# Designing a nanobody against an Enterobacterales DNA-binding protein

The nanobody covers a surface where helices present aromatic and aliphatic side chains beside a loop bearing an arginine, a proline and a glutamate. This surface belongs to the target, a DNA-binding protein from Enterobacterales.

Target sequence: MKKIPSIVDISSDDEPLVSTNSLAKRLSCKPQTIRKWICQDRLPEGLPRPKTRNGRHHWRKCDIDDYIKKFFSTDRDEL

Starting nanobody: QVQLVESGGGLVQPGRSLRLSCAASGYDLSLSALAWYRQAPGKQRELVASILAFGLTDYADSVKGRFTISRDNGKNTVYLQMNSLKPEDTAVYYCNVGLRDYWGQGTQVTVSS

Folding the sequences together gives this model.
């Protein structure tokens, strides 16, 4: 190991990101709906706020998966 | 004070339909995930249907194709349309705001010949 990060990120550097368009597909809504929520600061309860880079919004995939799982899982999930 | 009031339950014959309503006061449902649960005597409460704020829905396998969850944010109300009712659907039905521990008192549905 050439260099050990002094702060081991809890979030992985390879963590998949979800764009506004991809989130809209997962949630079966239009991307414009999501942009409206962000603009109005009225996100659905429990949906995490996006991070913005170069004017584009993104979410971590694990956070989106956790949001959906809270409401659609009927059993304890896989370990 | 947040209050959820379920209505629309009753005694019906197998094969008939009921529409349950859950109206909220003191809380705006429009940004919430909402759910219907049911509990039969001697059984654990089970999830029946869920609807996210943007309309995506999910159902227990036992009710897919027969039940439909919907919401009317203008009336601050969530519905459960129950078609082709069976005796095993007999239970007290509760609505729930998913990330809040808000529950109604329940409405009894009895499906009996």
């Amino acid at each position: 190991m050439k260099k050990i990060p002094s702060i081991v990120d809890i979030s992985s550097d390879d963590e998949p990101l979800v764009s506004t368009n991809s989130l809209a597909k997962r949630l079966s809504c239009k991307p414009q709906t999501i942009r409206k929520w962000i603009c109005q600061d009225r996100l659905p309860e429990g949906l995490p706020r996006p991070k913005t880079r170069n004017g584009r919004h993104h979410w971590r995939k694990c956070d989106i998966d956790d949001y959906i799982k809270k409401f659609f899982s009927t059993d304890r999930d896989e370990l | 004070q947040v209050q959820l009031v379920e209505s629309g339950g009753g005694l019906v014959q197998p094969g008939r339909s009921l529409r349950l309503s859950c109206a909220a006061s003191g809380y705006d449902l429009s940004l919430s995930a909402l759910a219907w649960y049911r509990q039969a005597p001697g059984k654990q409460r089970e999830l029946v249907a869920s609807i996210l704020a943007f309309g995506l829905t999910d159902y227990a396998d036992s009710v897919k194709g027969r039940f439909t969850i919907s919401r009317d944010n203008g009336k601050n109300t969530v519905y459960l349309q129950m078609n082709s009712l069976k005796p095993e659907d007999t239970a007290v039905y509760y609505c729930n705001v998913g990330l809040r521990d808000y529950w109604g008192q329940g409405t009894q549905v009895t499906v009996s010949s």

Every structure and binding effect here is computed, not measured. Numbering runs sequentially along each chain and follows no antibody scheme.

The binder engages through its three variable loops. CDR1 lies along the target loop from Arg42 to Glu45, CDR2 meets a hydrophobic patch that includes target Phe71 and Phe72, and CDR3 reaches both regions. Each design is made from, and compared with, the best so far, called the incumbent. The starting nanobody holds that role first.

## L52R and F54V

Problem: What happens when L52R adds a charge to CDR2 and F54V removes a ring?

Solution: Computed binding goes down. In the incumbent, Leu52 lies against target Phe71 and Phe72, while Phe54 meets target Leu27, Trp37, Pro44 and Tyr67. The new design cannot be placed reliably, so its contacts are unknown, but arginine plausibly suits this oily patch poorly.

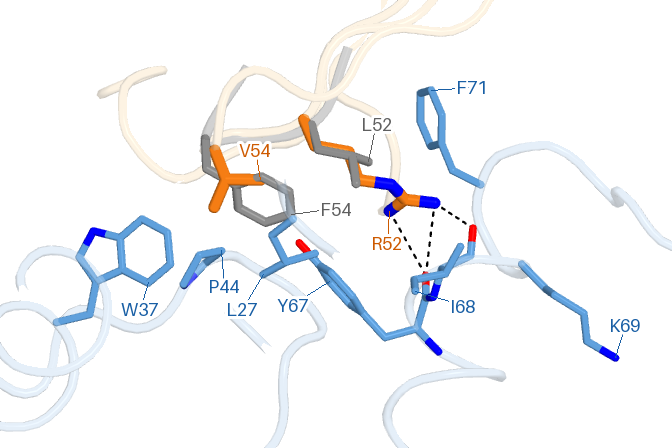
F54V and L52R near target Trp37, Tyr67 and Phe71, with old side chains gray, new ones orange and target residues blue. Throughout, dashed lines are the polar contacts of just the one model drawn; the description keeps to bonds found in a majority of the models.

## Y27L and D58N

Problem: How does the binder fare with Y27L in CDR1 and D58N in CDR2?

Solution: It comes out behind in the prediction. Leucine cannot reproduce the hydrogen bond from binder Tyr27 to target Glu45, while asparagine keeps roughly the shape of binder Asp58, which rests against target Phe72. With the new arrangement uncertain, neither substitution can be singled out.

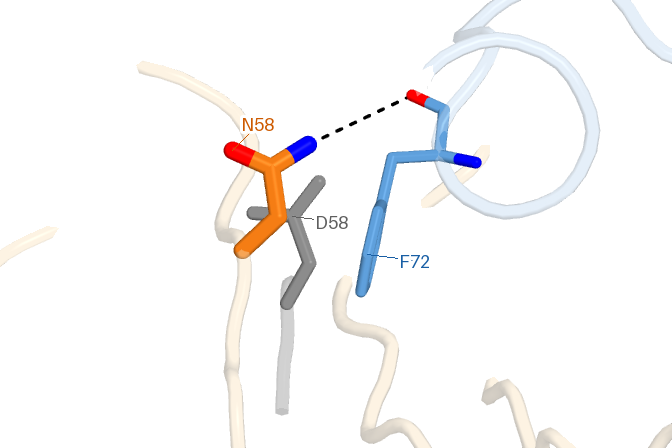
D58N beside target Phe72.

## Y27N and S32H

Problem: Do two polar substitutions in CDR1, Y27N and S32H, help or hurt?

Solution: This design is expected to be a weaker binder. The incumbent's Tyr27 and Ser32 both hydrogen-bond to target Glu45. The new contacts are unresolved, but shortening one donor and enlarging the other could spoil the geometry those bonds require.

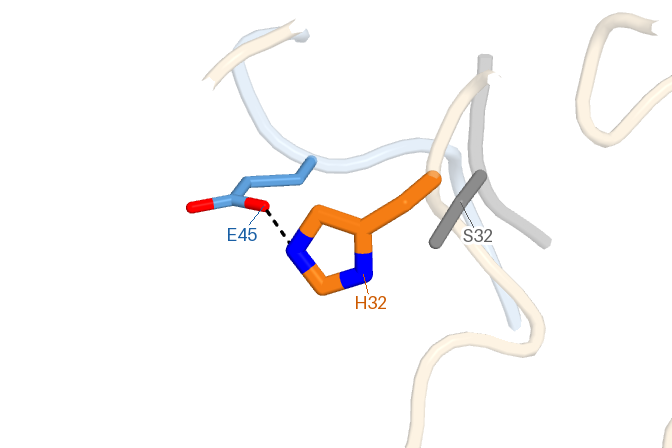
S32H beside target Glu45.

## D28K, S50W and D58V

Problem: What follows from a CDR1 charge reversal, D28K, with S50W and D58V in CDR2?

Solution: Computed binding drops. Binder Asp28 only grazes target Arg42, but binder Ser50 hydrogen-bonds to the backbone of target Phe71 and, like binder Asp58, touches target Phe72. Tryptophan may be too large for that spot, though no dependable structure confirms it.

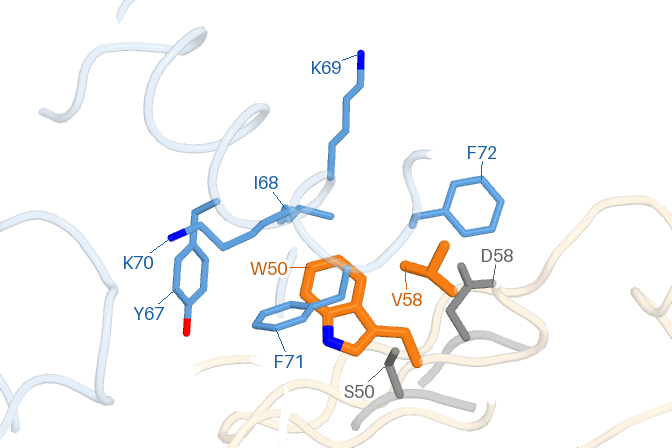
S50W and D58V near target Phe71 and Phe72.

## L52G and L99D

Problem: How does replacing two leucines, through L52G in CDR2 and L99D in CDR3, turn out?

Solution: The prediction puts it behind. Both leucines touch target Phe71, and binder Leu99 also meets target Glu45 and Lys70. The new placement is doubtful, but glycine presumably leaves a gap, and aspartate may repel the glutamate.

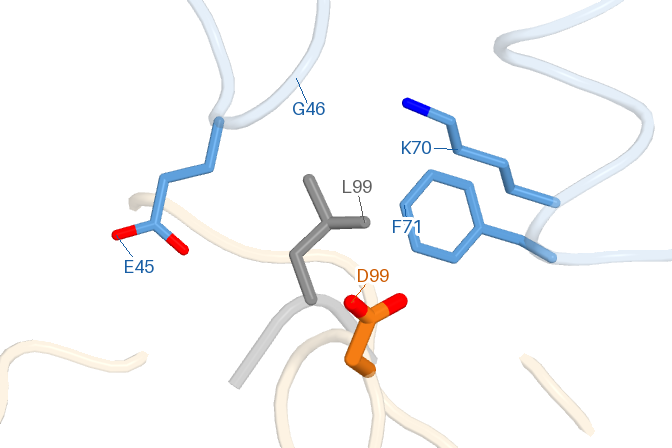
L99D overlaid on the earlier pose, near target Glu45, Lys70 and Phe71.

## Y27L, L52F and L56P

Problem: What if Y27L accompanies L52F and L56P in CDR2?

Solution: Weaker binding is expected. The design gives up the tyrosine that bonds to target Glu45 and alters two leucines resting on target Phe72. Proline might also distort CDR2, although the modelled complex is too uncertain to tell.

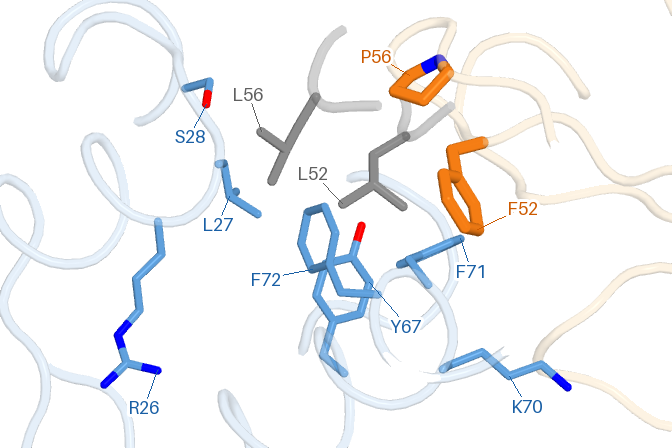
L52F and L56P near target Leu27, Phe71 and Phe72.

## L52F and L56V

Problem: L52F and L56V keep CDR2 hydrophobic while changing its shape, so how does the prediction respond?

Solution: The design comes out behind. It has no trustworthy fit to compare with that of the original leucines against target Phe71 and Phe72. One inference is that shape matters here as well as hydrophobicity.

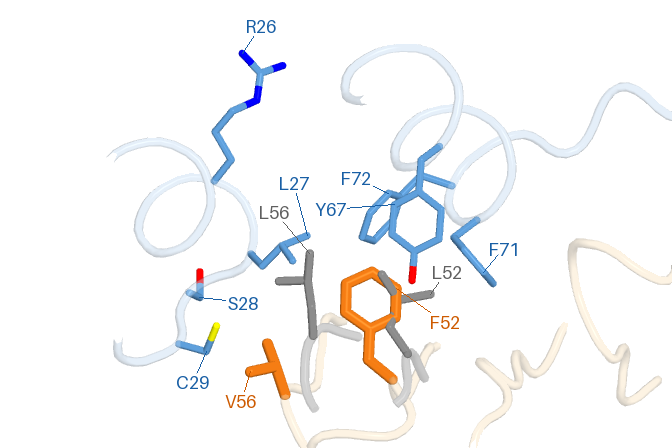
L52F and L56V near target Tyr67, Phe71 and Phe72.

## S50F and R100H

Problem: What is the effect of S50F in CDR2 with R100H in CDR3?

Solution: Computed binding goes down. Phenylalanine lacks the hydroxyl that bonds to the backbone of target Phe71. Histidine, shorter and mostly neutral, is unlikely to preserve the salt bridge from binder Arg100 to target Glu45. Either loss could matter, and the new contacts remain unknown.

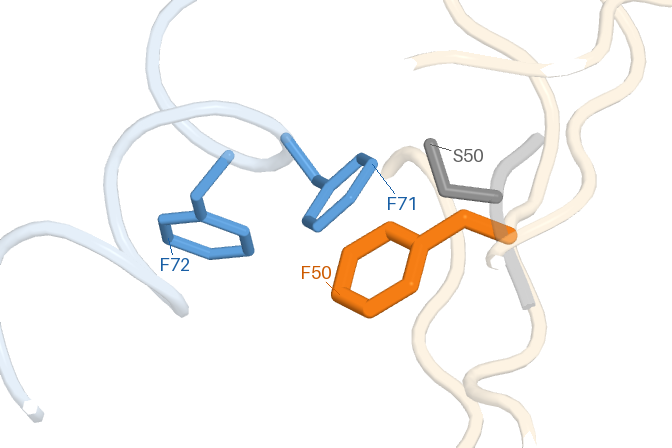
S50F beside target Phe71 and Phe72.

## A33S and L99N

Problem: Does added polarity, from A33S in CDR1 and L99N in CDR3, raise or lower computed binding?

Solution: It lowers it. Binder Ala33 and Leu99 both sit against target Phe71. No clear binding mode emerges for their replacements, which may pay to shed water beside a ring that offers little in return.

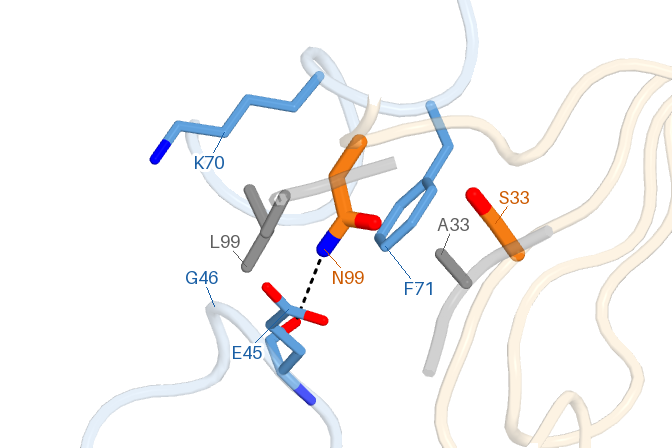
L99N and A33S near target Glu45 and Phe71.

## Y27R, A33V and L56Q

Problem: Where do Y27R and A33V in CDR1, plus L56Q in CDR2, leave the binder?

Solution: It falls behind in the prediction. The original residues contact target Glu45, Phe71 and Phe72, respectively. Arginine could in principle pair with the glutamate, but no reliable model shows this, and crowding by valine or the polarity of glutamine may be costly.

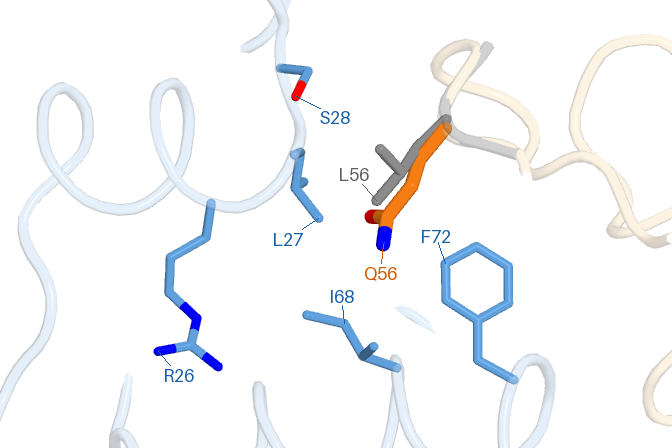
L56Q overlaid on the earlier pose, near target Leu27 and Phe72.

## S50D and L56R

Problem: What do opposite charges in CDR2, from S50D and L56R, bring?

Solution: The result is expected to be a weaker binder. Both original residues touch target Phe72, and the serine bonds to the neighboring target backbone. Burying charges there is probably unfavorable, though their actual positions are unresolved.

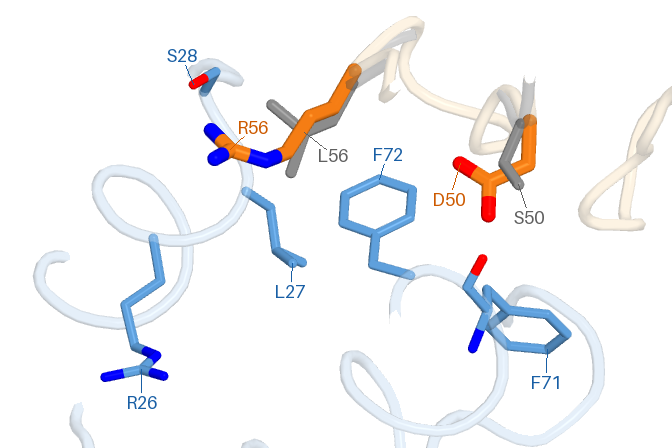
L56R and S50D overlaid on the earlier pose, near target Leu27, Phe71 and Phe72.

## Y27H, S30E and F54M

Problem: How do Y27H and S30E in CDR1 fare alongside F54M in CDR2?

Solution: Computed binding goes up sharply, and this design becomes the incumbent. Where binder Ser30 only brushes target Arg42, Glu30 forms a salt bridge. Binder Met54 keeps contact with target Leu27 and Trp37, trading target Pro44 and Tyr67 for Cys29, while binder Leu52 now reaches that tyrosine. Binder His27 makes only glancing contact with target Glu45, in place of a hydrogen bond.

The charge pair and a more flexible side chain in CDR2 are both plausible contributors, but the three substitutions arrive together and none can claim the gain.

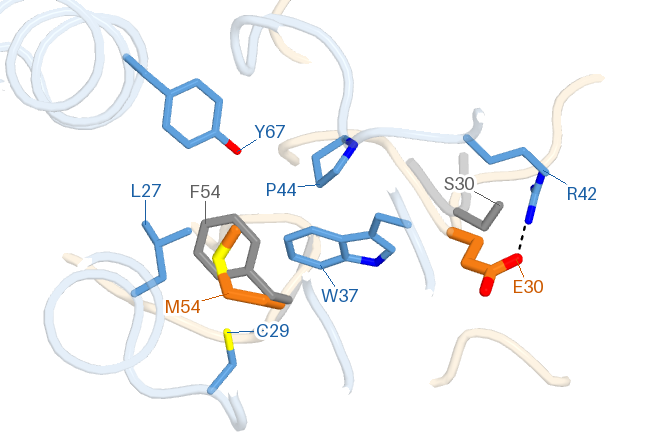
F54M and S30E near target Leu27, Cys29, Trp37 and Arg42.

## M54N and V97R

Problem: What do M54N in CDR2 and V97R in CDR3 do to the new incumbent?

Solution: The design comes out far behind in the prediction. It loses the methionine lying against target Leu27, Cys29 and Trp37, and has no well-defined placement. Binder Val97 has no steady target contact, but arginine there might disturb the nanobody itself, so the cause stays open.

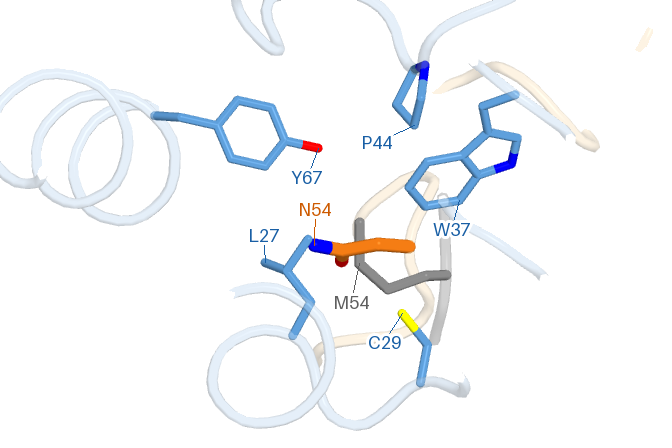
M54N overlaid on the earlier pose, near target Leu27, Cys29 and Trp37.

## S32D, A53L and L56I

Problem: What results from S32D in CDR1 with A53L and L56I in CDR2?

Solution: A much weaker binder is expected. Aspartate puts a negative charge where binder Ser32 bonds to target Glu45, and leucine adds bulk where binder Ala53 meets target Pro44. Isoleucine reshapes a residue touching target Leu27 and Phe72. Without a credible new structure, repulsion and crowding remain inferences.

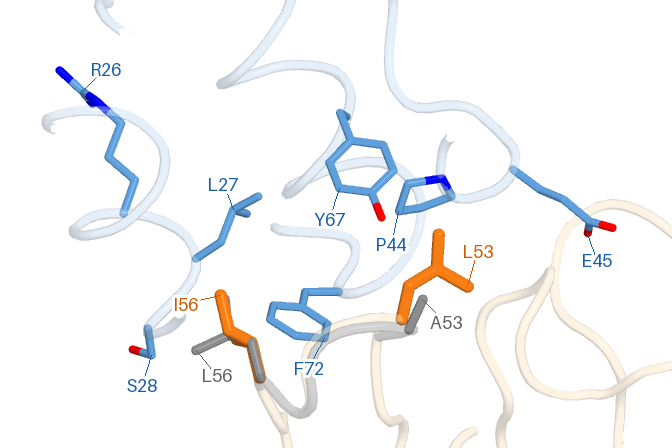
A53L and L56I overlaid on the earlier pose, near target Leu27, Pro44 and Phe72.

## L31R, L52I and L56I

Problem: How does L31R in CDR1 combine with L52I and L56I in CDR2?

Solution: Computed binding falls steeply. Binder Leu31 nestles against target Arg42, Leu43 and Pro44, and shares a backbone hydrogen bond with target Glu45. An arginine there may repel the target's own, while the isoleucines may fit differently around target Phe72. The new model is too uncertain to separate these effects.

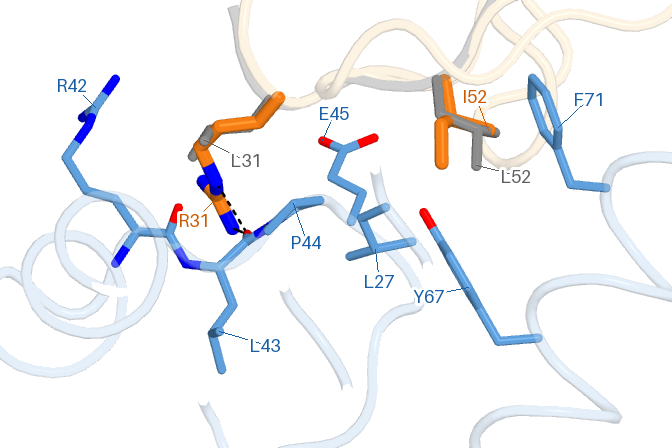
L31R and L52I near target Arg42, Pro44, Tyr67 and Phe71.

## A33H and D58Y

Problem: What happens when A33H in CDR1 and D58Y in CDR2 each add a ring?

Solution: The prediction places this design far behind. Yet binder His33 keeps the contact with target Phe71, bonds to its backbone, and adds a backbone hydrogen bond to target Glu45. Binder Tyr58 still touches target Phe72. These contacts do not explain the loss, a reminder that extra hydrogen bonds need not improve a design.

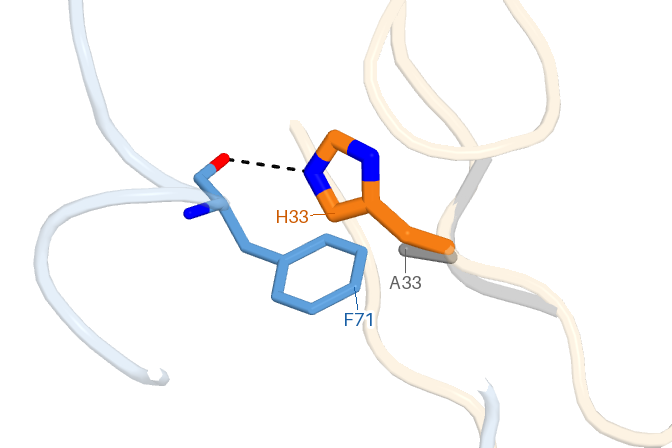
A33H beside target Phe71.

## E30S and M54S

Problem: What comes of restoring a CDR1 serine with E30S and introducing one in CDR2 with M54S?

Solution: This design comes out ahead in the prediction and becomes the incumbent. Binder Ser54 gives up target Trp37 but still touches target Leu27 and Cys29, and it hydrogen-bonds to that leucine's backbone. Binder Ser30 again only skims target Arg42, whose salt bridge passes to binder Asp28.

The new hydrogen bond may repay the lost hydrophobic contact, and the aspartate may make the glutamate dispensable, although neither substitution is tested alone.

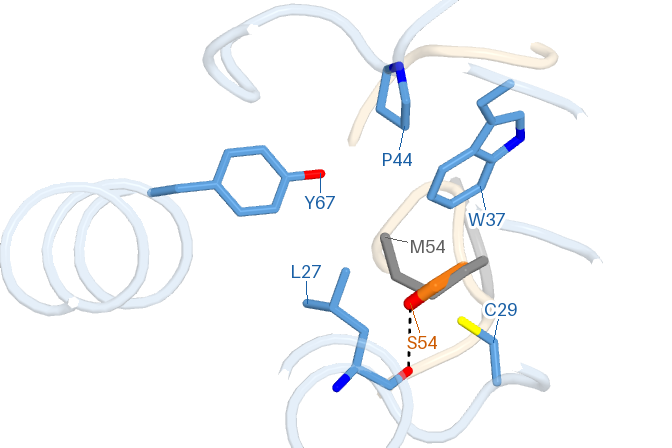
M54S near target Leu27, Cys29 and Trp37.

## D28L, S50W and L52Y

Problem: How does the incumbent respond to D28L in CDR1 with S50W and L52Y in CDR2?

Solution: Computed binding goes down a long way. The substitutions remove the side chains that bond to target Arg42 and the backbone of target Phe71, and enlarge one fitted against target Tyr67, Phe71 and Phe72. The new rings may overfill this space, but they cannot be located with confidence.

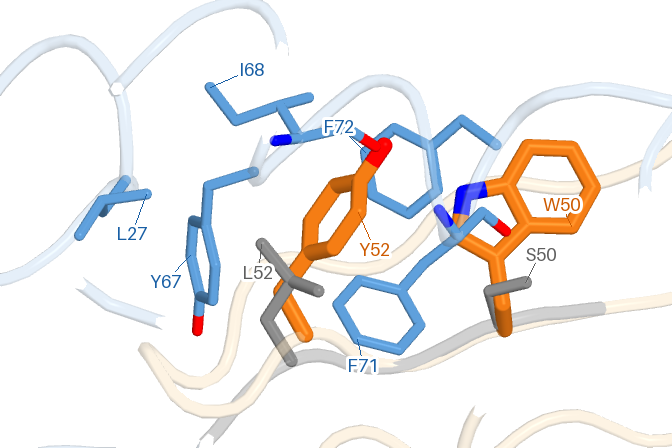
L52Y and S50W overlaid on the earlier pose, near target Tyr67, Phe71 and Phe72.

## What this target wants from a binder

The best design overall is the one produced by E30S and M54S: QVQLVESGGGLVQPGRSLRLSCAASGHDLSLSALAWYRQAPGKQRELVASILASGLTDYADSVKGRFTISRDNGKNTVYLQMNSLKPEDTAVYYCNVGLRDYWGQGTQVTVSS

It differs from the start only by Y27H and F54S, yet is expected to be a much stronger binder. Its predicted interface is moderately confident. In that model, binder His27 hydrogen-bonds to target Glu45, and the binder's framework Tyr37 to target Arg76.

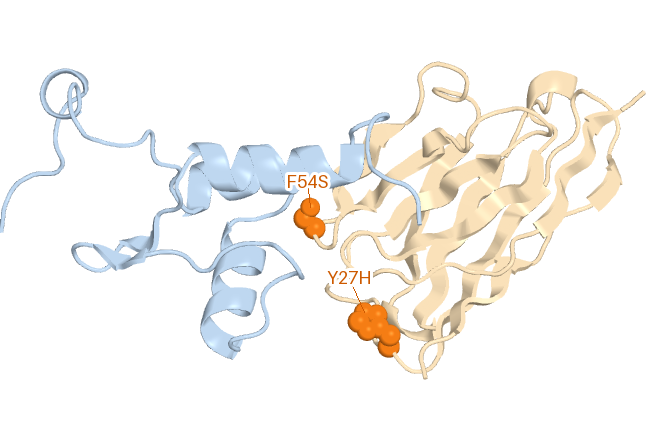
The final complex, with the target pale blue, the binder pale orange and side chains that differ from the start as orange spheres.

Along the target's charged loop, the predictions favor complementary partners. Target Glu45 takes hydrogen bonds from binder His27 and Ser32 and a salt bridge from binder Arg100. Target Arg42 pairs with an acid at binder position 28 or 30, while binder Leu31 provides a hydrophobic contact and a backbone bond.

Around target Phe71 and Phe72, they favor the binder's aliphatic Ala33, Leu52, Leu56 and Leu99, with Ser50 bonding to the target backbone and Asp58 alongside. Nearby, binder Ala53 stays small against target Pro44, and binder Ser54 reaches the backbone of target Leu27.

The predictions disfavor designs that put bulk at binder positions 33, 50 or 53, reshape or charge the interface leucines, or place like charges beside target Arg42 and Glu45. Because every design changes several residues, these preferences are inferred from combinations.